# Designing a minibinder for a peptidoglycan binding-like domain-containing protein

This site poses a mixed chemical problem: strand edges offer backbone hydrogen bonds, while hydrophobic side chains lie among charged and polar ones. The target is a peptidoglycan binding-like domain-containing protein from unclassified Deltaproteobacteria, and the binder has 76 residues.

Target sequence, possibly a single domain: MQFLDEKNNPLANQKYIIEIDGILSKGSTDGDGKIEQSIPPNARGGKIVIGELRDEYLLNFGHIDPIEEISGVQGRLNNLGYDCGLIDGVLGKQTKEALLAYQNDHGLNKSGDIDEETRRHLKEKHGS

Starting binder: GYTITITGPNGDSVTIEAPFSDEEDEEEEESYRTPVTFPLDDDDEETLILVEIEKLVINGRLEYRLIFYIYRLKKQ

Binder strand 1 pairs with the target backbone from L58 to G62, and binder strand 5 with target N9 to L11 and G33 to I39. All structures and binding effects here are computed, not measured. Each step mutates the parent, the best binder so far, and is compared with it.

## Step 1: T5Y

Does T5Y tend to improve or spoil binding?

Result: It is predicted to do neither. The tyrosine keeps strand 1's backbone hydrogen bond to target N60 and reaches target N79 and H126. The added contact brings no clear benefit, so threonine stays.

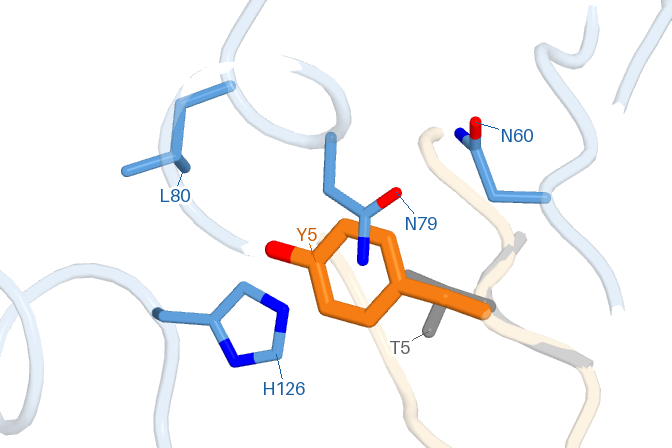
T5Y near target N60, N79 and H126, with the old binder overlaid on the new pose, the old side chain gray, the new one orange and target residues blue. Throughout, dashed lines are the polar contacts of just the one model drawn; the text counts only contacts that most of the models share.

## Step 2: Y69S

Would Y69S hurt how the binder sticks?

Result: No, likely no real effect. On strand 5, tyrosine rests against target D32 and K34, which serine only grazes. The ring seems dispensable, but the parent is kept.

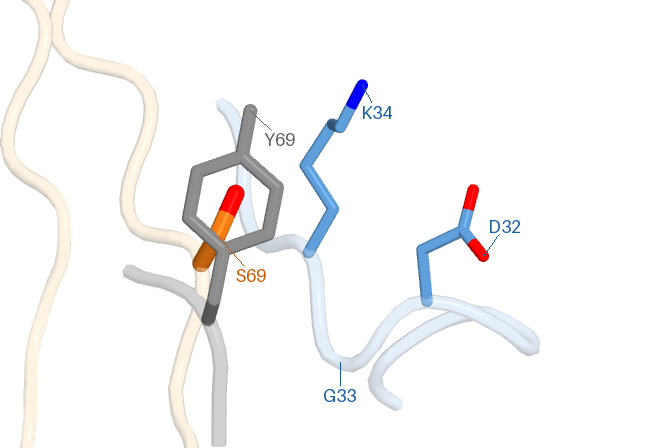
Y69S beside target D32, G33 and K34.

## Step 3: R72K

Is R72K a good or bad idea for binding?

Result: Neither; predicted binding holds steady. Lysine preserves strand 5's backbone bond to target N9 and contact with L11, but loses the salt bridge to target D55, which apparently adds little. Arginine stays.

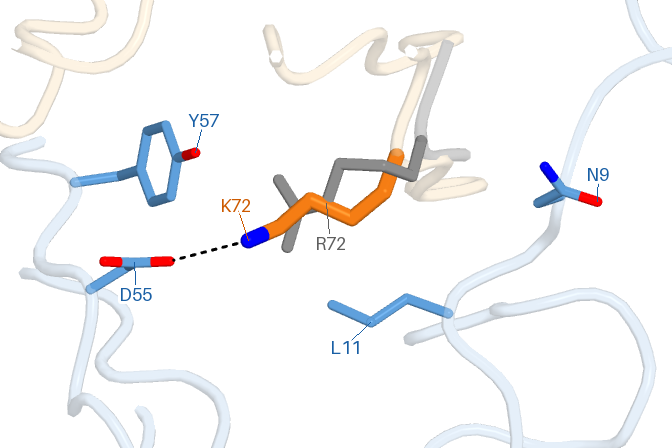
R72K with target N9, L11 and D55.

## Step 4: I67V

Does I67V strengthen or weaken binding?

Result: Neither, in the prediction. Valine is one carbon smaller, yet still lies against target K34 and E36, and both β-branched residues suit strand 5. The parent is unchanged.

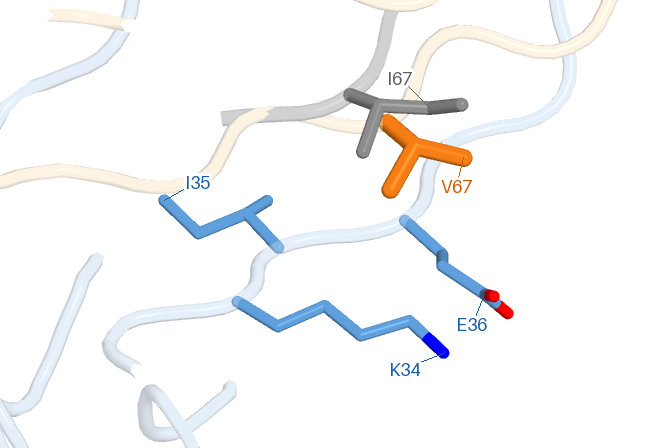
I67V beside target K34, I35 and E36.

## Step 5: I4L/E24D/L40I

Would I4L/E24D/L40I hurt binding?

Result: No real effect is expected. Leucine at position 4 keeps target F61 and adds L59, both hydrophobic partners. In the binder's loops, position 24 makes no lasting contact either way, and position 40 loses a faint touch on target Y57. None is kept.

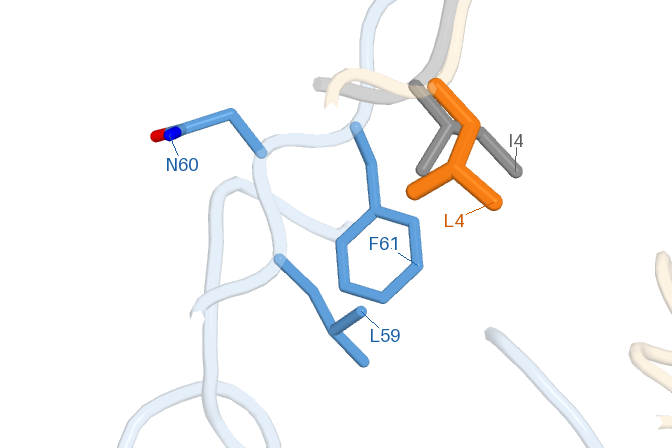
I4L with target L59, N60 and F61.

## Step 6: I4T/T5S/L48V

I4T/T5S/L48V: good idea or bad?

Result: Bad idea; predicted binding drops, and the parent stays. The three positions retain their respective target partners, F61, N60 and L4, but binder T7 loses its packing against target L58. Polar threonine may suit the F61 ring poorly, though no mutation is tested alone.

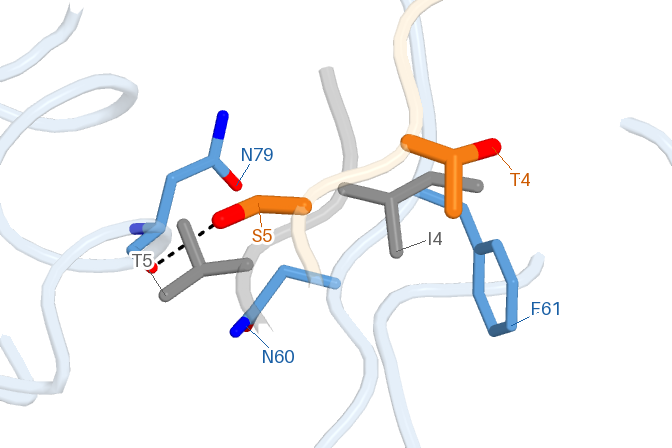
I4T and T5S near target N60, F61 and N79.

## Step 7: I4V/L62E/E63I

Does I4V/L62E/E63I improve or spoil binding?

Result: Modelled binding stays about level, so none is adopted. Valine still meets target F61; it resembles threonine in shape but is nonpolar, consistent with a hydrophobic preference here. On strand 5, L62E loosens contact with target P41, and E63I removes a hydrogen bond to target S38. New contacts from binder P35 and F68 to target F3 and I35 may compensate.

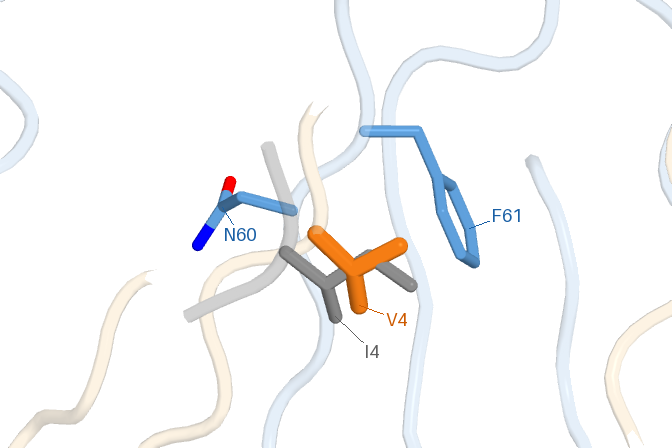
I4V beside target N60 and F61.

## Step 8: L40M/L66F/R72F

Would L40M/L66F/R72F weaken the binder's hold?

Result: Yes, it is predicted to hurt, and the set is dropped. Binder M40 loses a glancing contact with target Y57, while F66 keeps leucine's partners, target Q37, I39 and F61. Binder F72 retains its backbone bond but gives up target L11 and D55. Losing that salt bridge was tolerated in step 3, so lost L11 packing or crowding at position 66 seems a likelier cause.

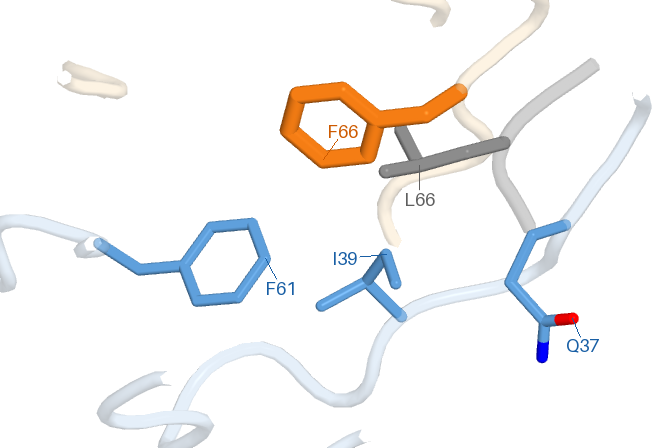
L66F with target Q37, I39 and F61.

## Step 9: L73I

Is L73I a good or bad idea?

Result: Neither; computed binding holds steady. Leucine on strand 5 leans on target N8, whereas isoleucine finds no consistent partner, suggesting a minor contact. Leucine remains.

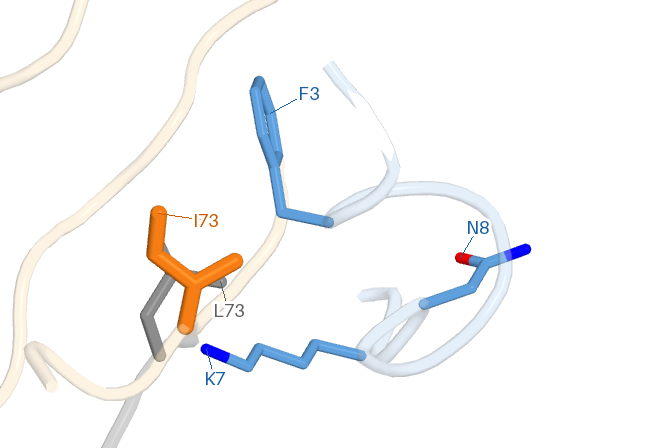
L73I near target F3, K7 and N8.

## Step 10: P9H

Does P9H tend to help or harm binding?

Result: It is predicted to do neither. The loop proline sits against target D55 and Y57; histidine only brushes target E56, and binder T47 stops packing against Y57. The contacts do not explain why these losses are tolerated. Proline stays.

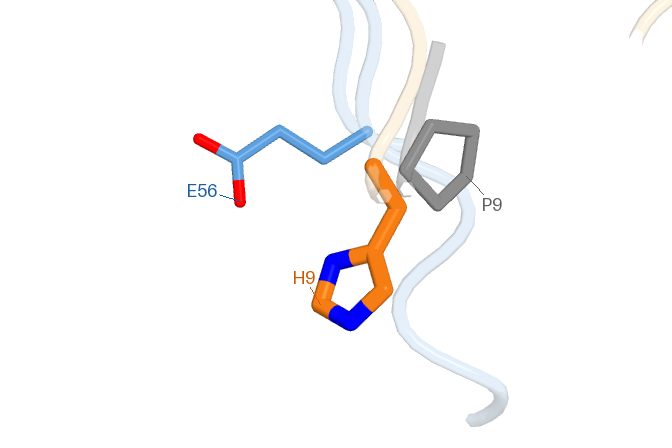
P9H near target E56, with the old binder overlaid on the new pose.

## Step 11: G8P/L50F/I67T

Would G8P/L50F/I67T hurt binding?

Result: No, little change is expected. Proline gives position 8 closer contact with target Y57, while binder T47 loses its packing there. Position 50 leaves target F3, and position 67 keeps target K34 but loses E36, which now has the like charge of binder E54 nearby. Gains and losses may cancel; the parent stands.

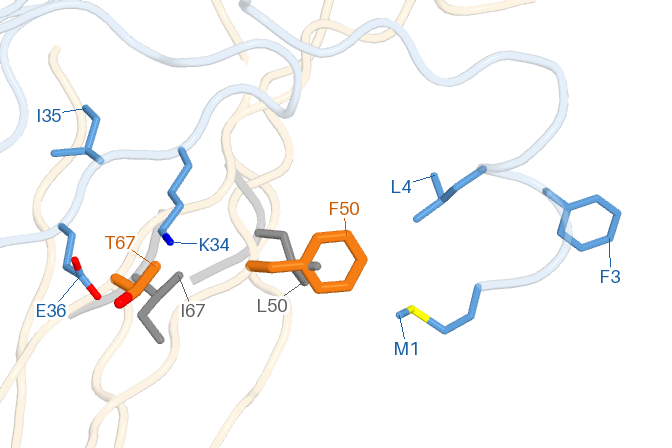
I67T and L50F with target F3, L4, K34 and E36.

## Step 12: L48I

L48I: good or bad for binding?

Result: Neither; predicted affinity is about the same. This strand 4 residue trades contact with target L4 for a slight touch on N8, while binder L73 slips off target N8. These contacts appear peripheral, and leucine stays.

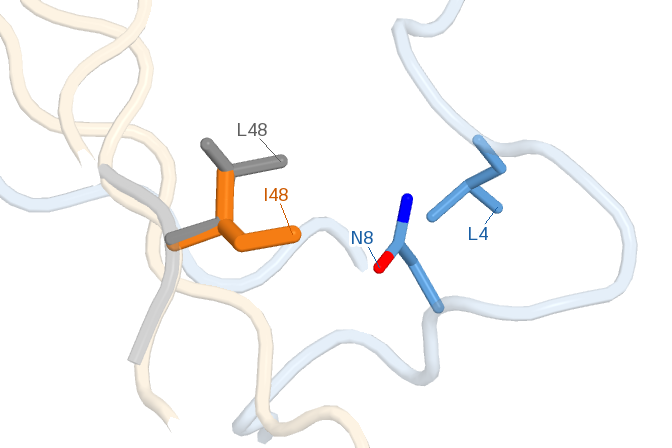
L48I near target L4 and N8.

## Step 13: Y2F/I70F/Y71K

Does Y2F/I70F/Y71K improve or spoil binding?

Result: It is predicted to improve it, and becomes the new parent. Binder F70 keeps the backbone bonds to target L11 and G33, and extends isoleucine's packing against target L11, I35 and I50 to include I48 and Y57. Binder F2, lacking tyrosine's hydroxyl, meets target I39 as well as F61. Binder K71 keeps target N9 and P10 but releases L4 and N8.

Elsewhere, binder T3, E63 and Y64 gain packing, while L48 loses it. Fuller coverage of the hydrophobic surface plausibly explains the gain, but the three mutations share the credit.

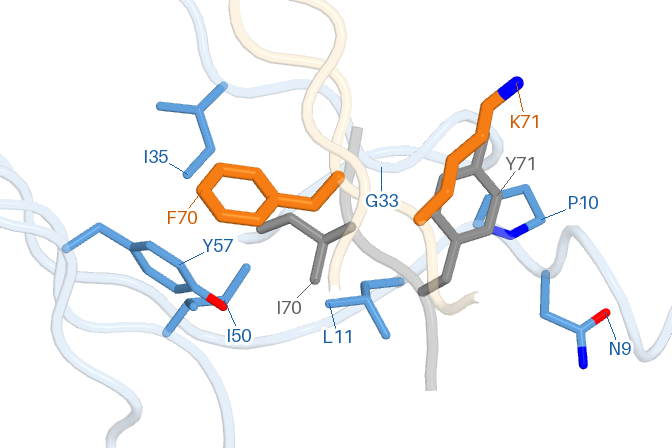
I70F and Y71K among target N9, P10, L11, I35, I50 and Y57.

## Step 14: T5Q/F38Y/L73A

Would T5Q/F38Y/L73A hurt how the binder sticks?

Result: No real effect is predicted. Glutamine preserves the backbone bond to target N60, and tyrosine on strand 3 preserves aromatic contact with target Y57. Alanine hardly reaches target N8. Binder K71 gains target L4, while binder T7 loses packing against target L58. The set is not kept.

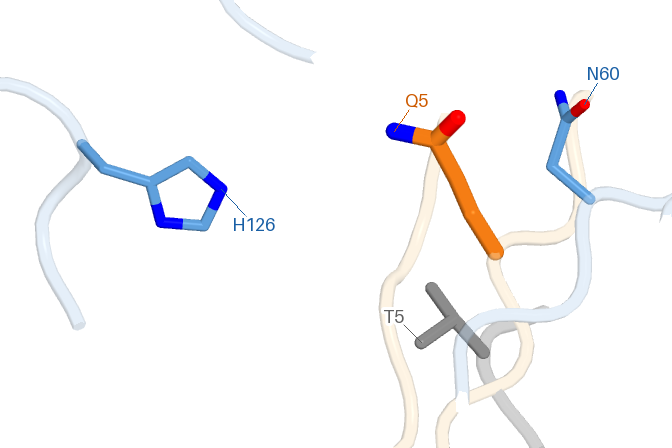
T5Q near target N60 and H126.

## Step 15: E63R

Is E63R a good or bad idea?

Result: Neither; modelled binding holds steady. Glutamate rests against target S38, whereas arginine hydrogen-bonds to it and reaches target I39 and P40. The sign of the charge seems unimportant here, and glutamate stays.

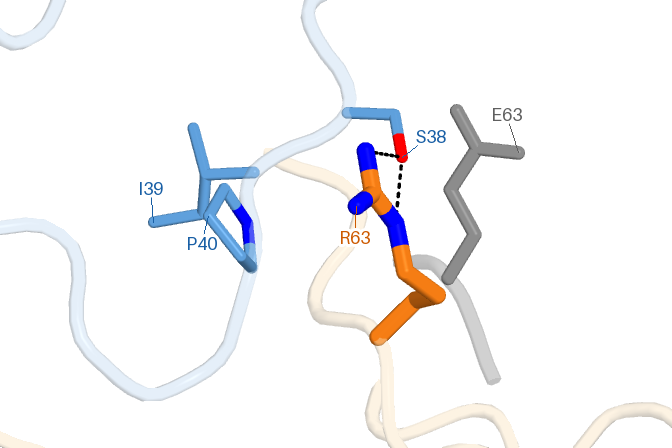
E63R beside target S38, I39 and P40.

## Step 16: V14R

Does V14R tend to improve or spoil binding?

Result: It improves predicted binding and joins the parent. Valine on strand 2 has no persistent target contact, and arginine only skims target H126. Direct contacts do not explain the gain, although this single mutation produces it.

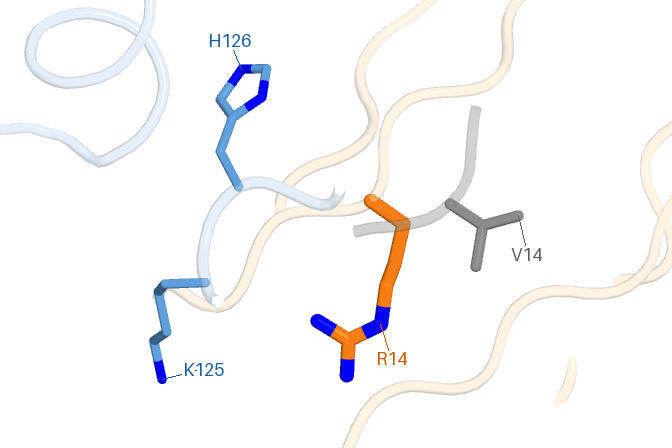
V14R near target K125 and H126.

## Step 17: F38W/I49L/E63A

Would F38W/I49L/E63A hurt binding?

Result: Yes, it is predicted to hurt, so the parent stays. Tryptophan still meets target Y57, but I49L on strand 4 loses that contact. Position 63 touches the target only lightly before and after. Disturbed packing around Y57 is a plausible cause, though no mutation is isolated.

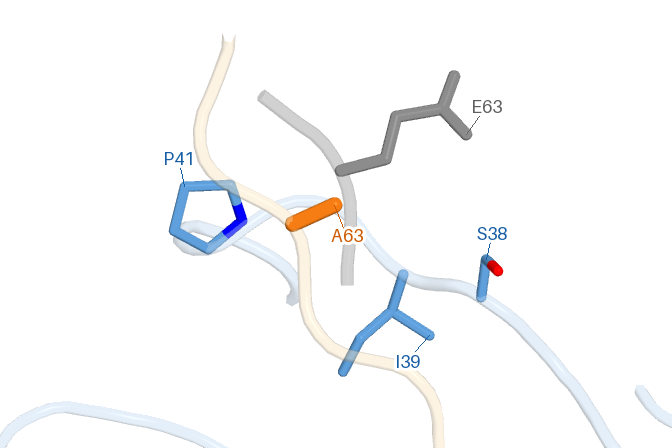
E63A near target S38, I39 and P41.

## The best design

The best design carries Y2F/V14R/I70F/Y71K, from steps 13 and 16. It is predicted to bind far better than the start, with a confidently modelled interface.

Final binder: GFTITITGPNGDSRTIEAPFSDEEDEEEEESYRTPVTFPLDDDDEETLILVEIEKLVINGRLEYRLIFYFKRLKKQ

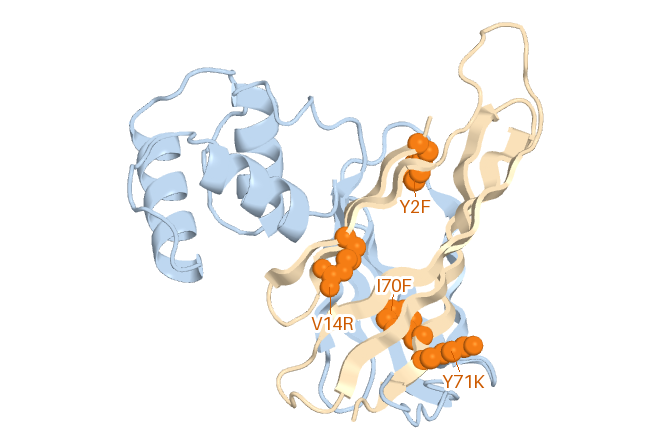
The final complex, with the target pale blue, the binder pale orange and side chains that differ from the start as orange spheres.

## What this target wants

The predictions favor backbone pairing through binder strands 1 and 5, supported by hydrophobic side chains. Binder F2, I4 and L66 gather around target F61, while binder F68 and F70 cover target I35 and I48. Binder I6, F38, T47, I49 and F70 surround target Y57. Arginine is favored over valine at binder position 14, for unclear reasons, whereas positions 5, 63, 67, 69 and 73 tolerate varied side chains.

The predictions caution against a polar residue at binder position 4, phenylalanines at 66 and 72, and F38W combined with I49L. Each warning comes from a group of mutations, so the individual causes remain uncertain.